# Side-chain replacements in a minibinder against an Hcp1 family protein

A tryptophan marked the site, on a target strand flanked by mostly hydrophobic and aromatic surface. The target was an Hcp1 family type VI secretion system effector, and the binder had 85 residues, forming a strand and three helices. All structures and outcomes here came from computation, not measurement.

Target sequence: MPIYMQLDGVPGDATHETHREWMDIETLHWNVARNMNTQAGSTANREASEPTVSEVVLTKVTDSSSTKLFAEACTGRTGKLCTIHLVTTGNPGDTYVEYKLTNTLVSNYSVDTSGDRPVETIRLNFTKMEVKYIPHDENHSPQSPMIASYDLTTTKAA

Starting binder: GEEVDLTFRPDNPVKMPENVMLSLMHLMPPEDYEIMRPIAPDFKRELREVERREDLTEEERERAVLRLMHEAVRKFRERKRRRNQ

Structure prediction before any mutation:
Amino acid sequence: MPIYMQLDGVPGDATHETHREWMDIETLHWNVARNMNTQAGSTANREASEPTVSEVVLTKVTDSSSTKLFAEACTGRTGKLCTIHLVTTGNPGDTYVEYKLTNTLVSNYSVDTSGDRPVETIRLNFTKMEVKYIPHDENHSPQSPMIASYDLTTTKAA
Amino acid sequence: GEEVDLTFRPDNPVKMPENVMLSLMHLMPPEDYEIMRPIAPDFKRELREVERREDLTEEERERAVLRLMHEAVRKFRERKRRRNQ
């Protein structure tokens, strides 16, 4: 499944029909953790704590975005909107997952040239994450999305 | 606490829908989490059934897992509508 990323003001080399000038992403990693407390003497109610959301870590091959990503890692101070799409196999394929990261800064930029091609690893810090799942019907028409979001600065689900 | 690893690799389409569902559950408000909680075990079981299928092409496998996602969302919405009555 292709992965594309748009970081506001940081164009990449993607040529996919609906993601032109996005970044072509190889891997994506983040995690969320939440403590679930079982109330003593109760069989039904479990109280969930506020989640902890990691930074997003992704890998890509070097492209035209690389110099700006390096600059963002060195001197970036203004958070930007970051959008990440997971797209189904096909032509053009369906965007079935969207991550939106609010107030995004590049907290780490690294390059590994030990393999056949340079691979960059980018770590993204943000203040809010929105996860959107977009169901599609048999005709590839998008249906109403399922959305969850979390603001790390206010610790509220939205 | 339970930690959810949301690693996405383009060559592992079966894990992706589980990861998306878990991310939604852990980020949603507690009331919605409680609605989703009984749906998750069946969804995970059905994903394992698809994972075991060796006769599927990669594209067929992708469609099967996305169909399971669609069904999970439909069940969630039906249960939420009933709770709001």

The binder's strand paired with the target strand bearing Trp30, while its helices covered the neighboring surface. The starting design served as the first lead.

## 1. Binder Glu3, Met69 and Arg77

This variant had leucine in place of Glu3, valine in place of Met69 and glutamate in place of Arg77. On the target, Glu3 had touched Asn31 and Ala33, Met69 had met Tyr133, and Arg77 had hydrogen-bonded to the Ser144 and Pro145 backbone. The combination was predicted to destabilize the complex greatly. No reliable pose emerged, and no replacement could be singled out.

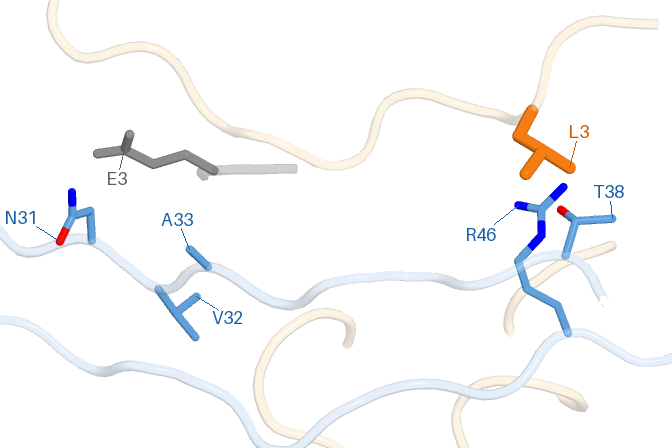
Leucine (orange) in place of Glu3 (gray), overlaid on the earlier pose, with target residues (blue) including Asn31 and Ala33. Dashes in these pictures mark polar contacts in a single prediction; the discussion ignores those that don't recur across predictions.

## 2. Binder Leu27

Glutamine went in place of Leu27, which lay in the first helix against target Val131 and Tyr150. The result was computed to be unfavorable. The binder's placement became uncertain, perhaps because a polar amide suited this hydrophobic patch poorly.

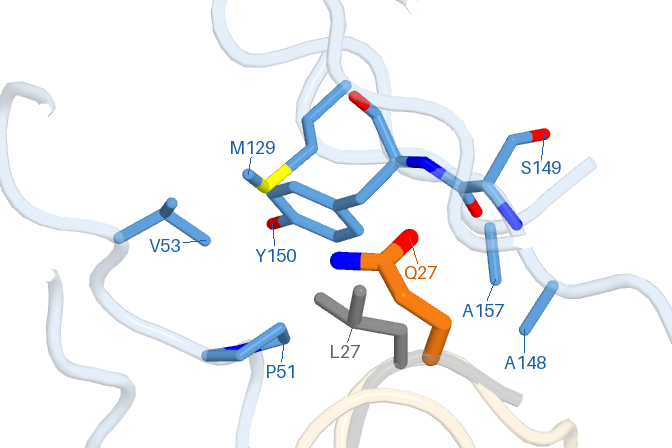
Glutamine in place of Leu27, overlaid on the earlier pose, with target Pro51, Met129 and Tyr150.

## 3. Binder Val20

Phenylalanine in place of Val20, a first-helix contact with target Val97, was predicted to destabilize the complex. The ring met target Tyr133, the binder shifted, and its Leu24 lost target Val131, Ile147 and Ala148. The ring was probably too bulky.

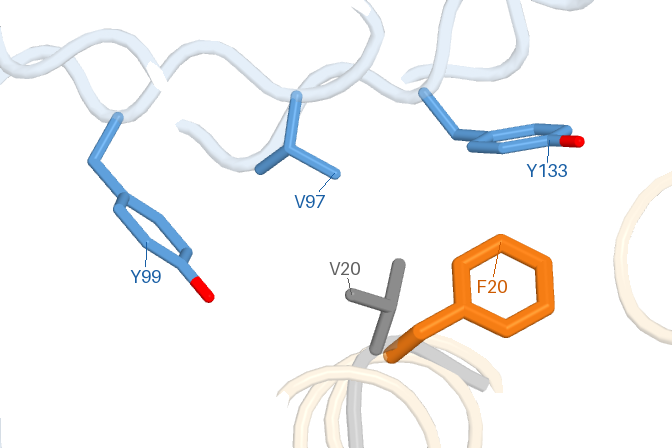
Phenylalanine in place of Val20, with target Val97, Tyr99 and Tyr133.

## 4. Binder Glu2

The strand residue Glu2 paired backbone to backbone with target Arg34. Glutamine in its place was computed to be neutral and was not kept. The pairing survived, suggesting that the charge mattered little.

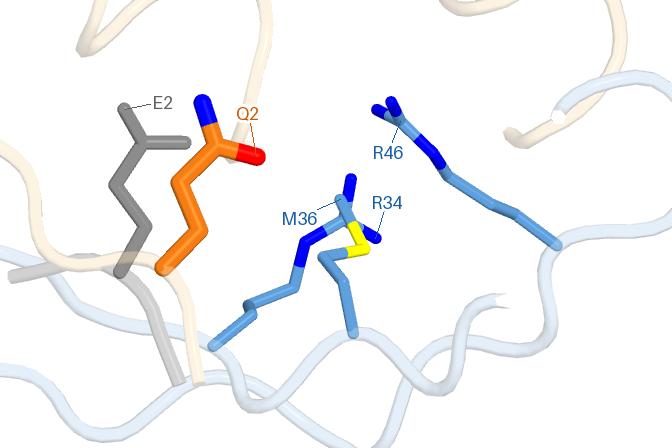
Glutamine in place of Glu2, with target Arg34, Met36 and Arg46.

## 5. Binder Glu2

Alanine in place of the same Glu2 also left predicted stability about level, and was set aside. It held no lasting target contact, so even the Arg34 pairing seemed dispensable.

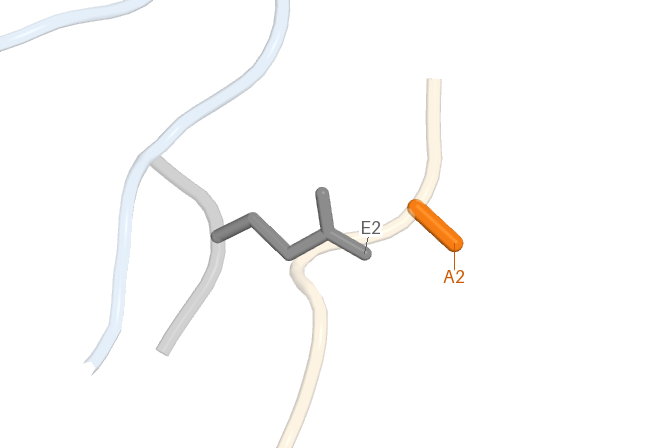
Alanine in place of Glu2, with the old binder overlaid on the new pose and no target residue near enough to draw.

## 6. Binder Met16, Phe76 and Arg77

Asparagine went in place of Met16, histidine in place of Phe76 and alanine in place of Arg77. These helix residues had touched target Met1, Leu86 and Tyr96; Met146; and Ser144 and Pro145, respectively. Together the replacements were computed to be highly unfavorable. No dependable pose remained; lost hydrophobic packing and hydrogen bonds could both have contributed.

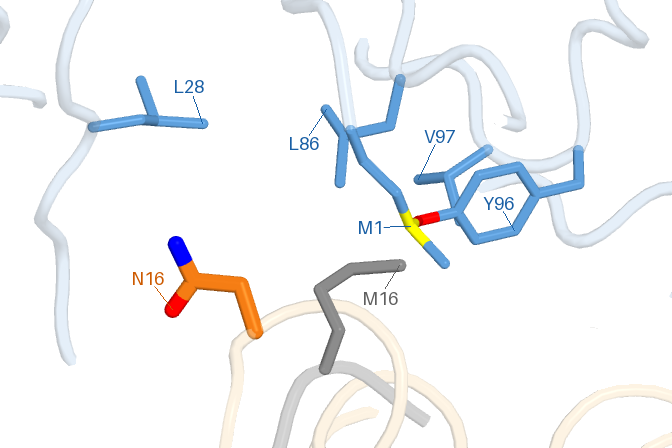
Asparagine in place of Met16, overlaid on the earlier pose, with target Met1, Leu86 and Tyr96.

## 7. Binder Glu62

From the third helix, Glu62 rested against target Met1, Thr88 and Thr89, hydrogen-bonding to the side chain and backbone of Thr89. Aspartate in its place was predicted to destabilize the complex. It only grazed Met1 and Thr89, apparently too short to keep those bonds.

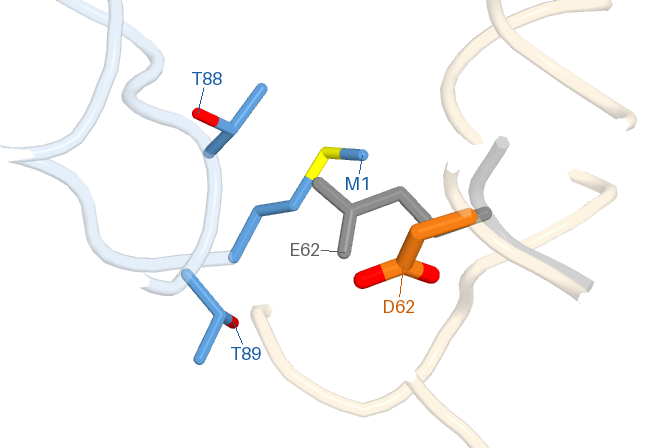
Aspartate in place of Glu62, with target Met1, Thr88 and Thr89.

## 8. Binder Leu66

Valine in place of Leu66, which met target Tyr96 from the third helix, was computed to be unfavorable. It merely brushed target Tyr133, probably lacking the reach for Tyr96.

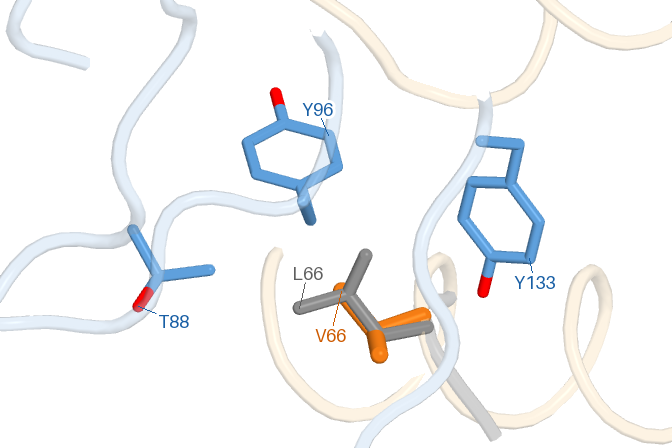
Valine in place of Leu66, with target Thr88, Tyr96 and Tyr133.

## 9. Binder His26

In the first helix, His26 lay against target Val32 and made a backbone hydrogen bond with target Arg34. Leucine in its place was predicted to stabilize the complex, and this variant became the current lead. Both contacts persisted, while binder Leu27 gained target Val32 and Pro51. A nonpolar side chain likely suited Val32 better.

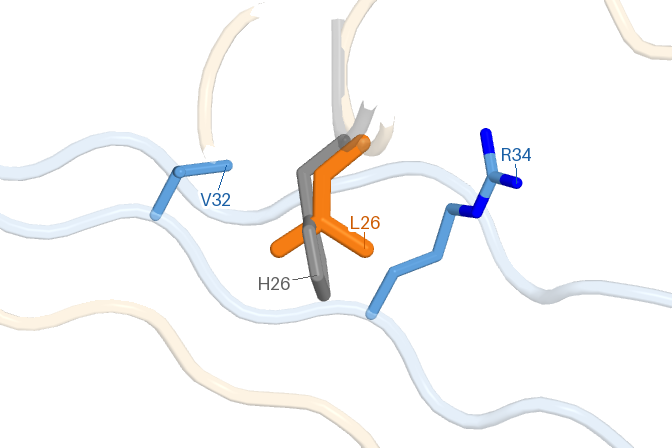
Leucine in place of His26, with target Val32 and Arg34.

## 10. Binder Asp5

Serine in place of Asp5, a strand residue hydrogen-bonded to target His29, was computed to be favorable and joined Leu26 in the current lead. Serine only skimmed target Trp30 and Asn31, but binder Phe8 gained Trp30, and binder Arg37 no longer sat near the like-charged target Arg46. The benefit may have been indirect.

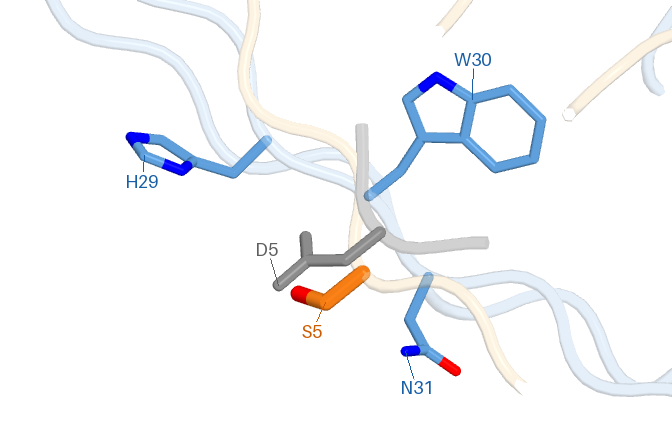
Serine in place of Asp5, with target His29, Trp30 and Asn31.

## 11. Binder Val4, Phe8 and Ser23

This variant carried threonine in place of Val4, arginine in place of Phe8 and histidine in place of Ser23. On the target, Val4 had paired with Val32, Phe8 had nestled among Leu28, Trp30, Leu86 and Tyr99, and Ser23 had touched Trp30. The set was predicted to destabilize the complex severely. The binder shifted: Thr4 lost steady contact, Arg8 grazed target His29, and His23 met target Trp30 and Val32. Putting a charge in Phe8's hydrophobic pocket was a plausible cause, though never tested alone.

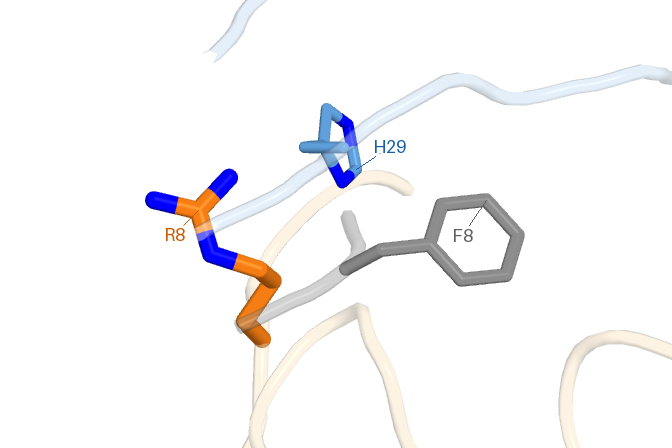
Arginine in place of Phe8, with target His29 and the old binder overlaid on the new pose.

## 12. Binder Glu3

In the current lead, the strand's Glu3 touched target Ala33. Alanine in its place was computed to be unfavorable. That contact remained, leaving no evident explanation.

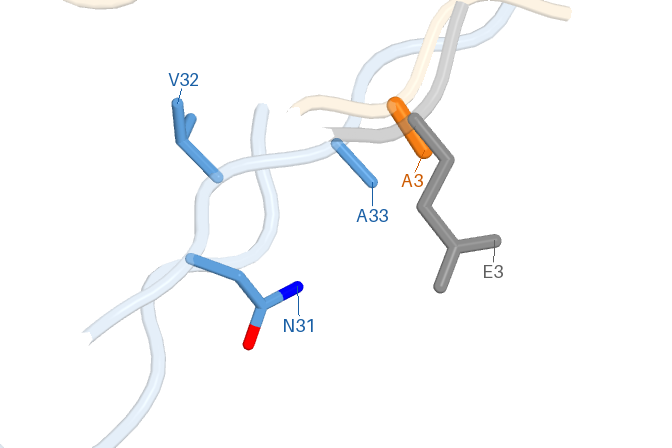
Alanine in place of Glu3, with target Asn31, Val32 and Ala33.

## 13. Binder Leu24

Phenylalanine went in place of Leu24, which sat in the first helix against target Val131, Met146, Ile147 and Ala148. It was predicted to destabilize the complex sharply. The ring kept those neighbors and added target Lys132 and Tyr133, while binder Leu27 lost target Pro51. Crowding was possible, but the contacts alone did not explain so large a drop.

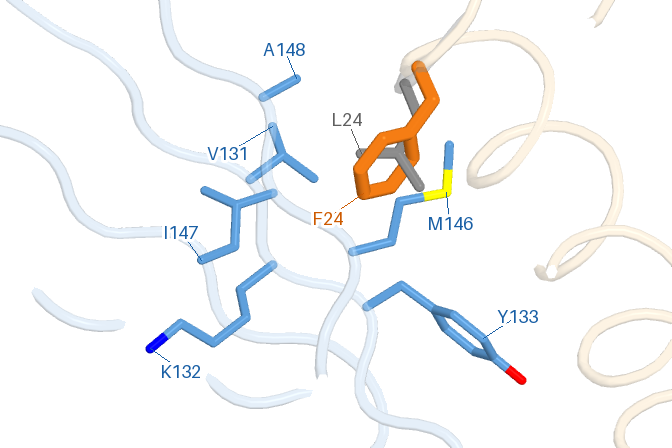
Phenylalanine in place of Leu24, with target Val131, Tyr133, Met146 and Ala148.

## 14. Binder Glu62

Lysine in place of Glu62, the partner of target Met1, Thr88 and Thr89, was computed to be strongly unfavorable. A hydrogen bond to Thr89 remained, but the packing and the bond to its backbone disappeared. Taken with aspartate, this suggested a need for both reach and a hydrogen-bond acceptor.

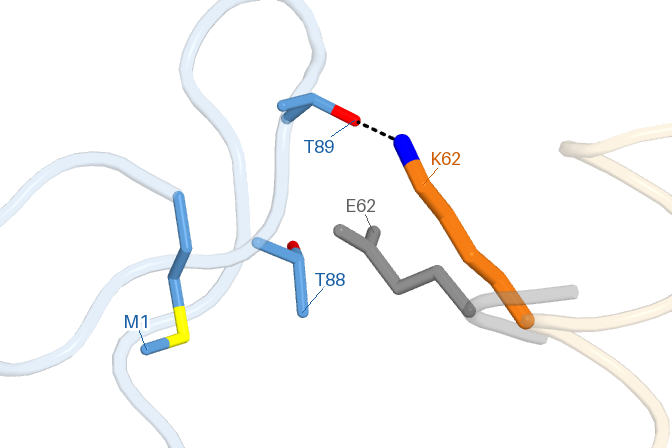
Lysine in place of Glu62, with target Met1, Thr88 and Thr89.

## 15. Binder Tyr33

Tyr33, in the second helix, leaned on target Met36. Serine in its place was predicted to destabilize the complex. Its new hydrogen bond to target Arg34 apparently did not make up for the ring's packing, and binder Phe8 also lost target Trp30.

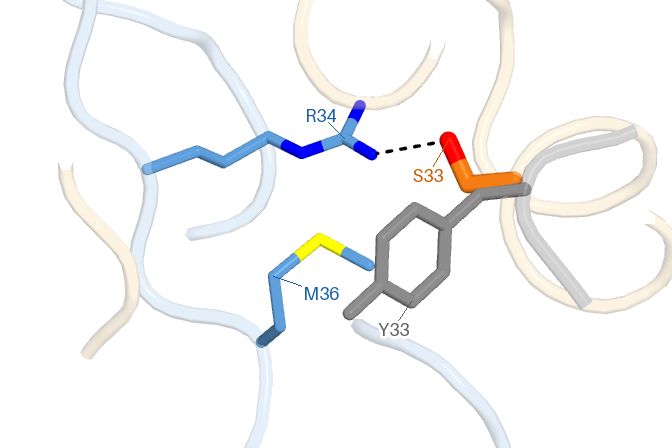
Serine in place of Tyr33, with target Arg34 and Met36.

## 16. Binder Val4, Leu26 and Pro30

Tyrosine went in place of Val4, methionine in place of Leu26 and glutamate in place of Pro30. Val4 had backbone bonds with target Asn31 and Val32, Leu26 touched Val32 and Arg34, and the second helix's Pro30 brushed Arg34. The combination was computed to be favorable and became the current lead. Tyr4 kept the Val32 pairing, Met26 spread across target Val32, Ala33 and Arg34, Glu30 reached target Met36, and binder Ser23 hydrogen-bonded to target Tyr99. Broader packing may have helped, but no single replacement could be credited.

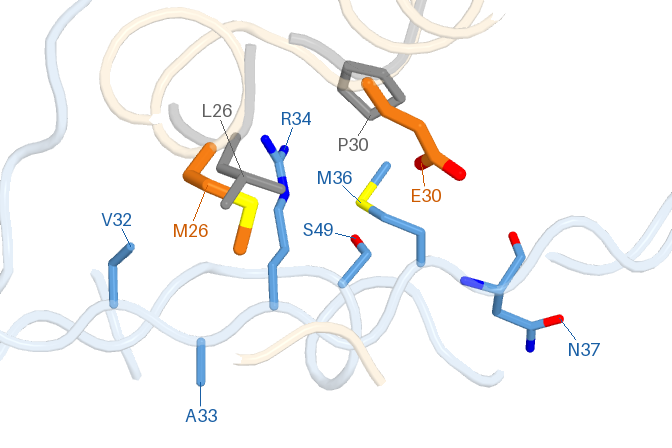
Methionine in place of Leu26 and glutamate in place of Pro30, with target Val32, Ala33, Arg34 and Met36.

## 17. Binder Pro10

The loop residue Pro10 had a backbone bond with target Met1 and touched target Pro2 and Ile3. Isoleucine in its place was predicted to destabilize the complex. The backbone bond moved to target Glu26, and binder Leu6 and Phe8 lost target Val32 and Trp30, respectively. Proline's rigidity may have helped seat the strand.

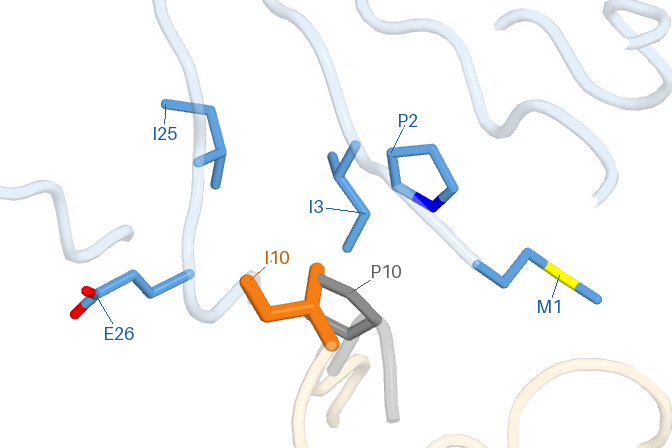
Isoleucine in place of Pro10, with target Met1, Pro2, Ile3 and Glu26.

## What the predictions favored

Variant 16 was the best overall, differing from the start by Tyr4, Ser5, Met26 and Glu30. Its interface was confidently modelled and computed to be far more favorable than the original.

Final binder: GEEYSLTFRPDNPVKMPENVMLSLMMLMPEEDYEIMRPIAPDFKRELREVERREDLTEEERERAVLRLMHEAVRKFRERKRRRNQ

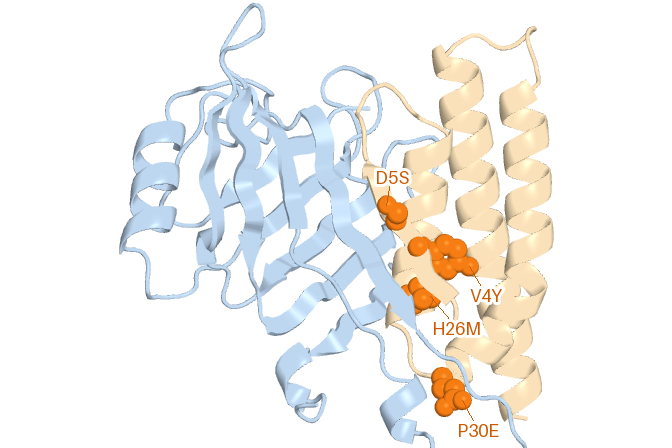
The final complex, with the target pale blue, the binder pale orange and side chains that differ from the start as orange spheres.

The predictions favored a binder strand paired along target Leu28 to Arg34, with binder Leu6 and Phe8 against target Trp30 and proline at binder position 10. Serine was preferred to aspartate at position 5, and glutamate to alanine at 3, while position 2 was tolerant.

In the first helix, they favored moderately sized hydrophobic side chains: Val20 on target Val97, Leu24 by target Val131 and Met146, leucine or methionine at 26 on target Val32, and Leu27 near target Pro51. Elsewhere they favored Tyr33 on target Met36, Glu62 bonded to target Thr89, and Leu66 reaching target Tyr96. Binder Met16, Met69, Phe76 and Arg77 also made contacts, but were changed only in groups.

The computed outcomes argued against phenylalanine at binder positions 20 and 24, a polar amide at 27, shorter side chains at 33, 62 and 66, and charge reversal at 62.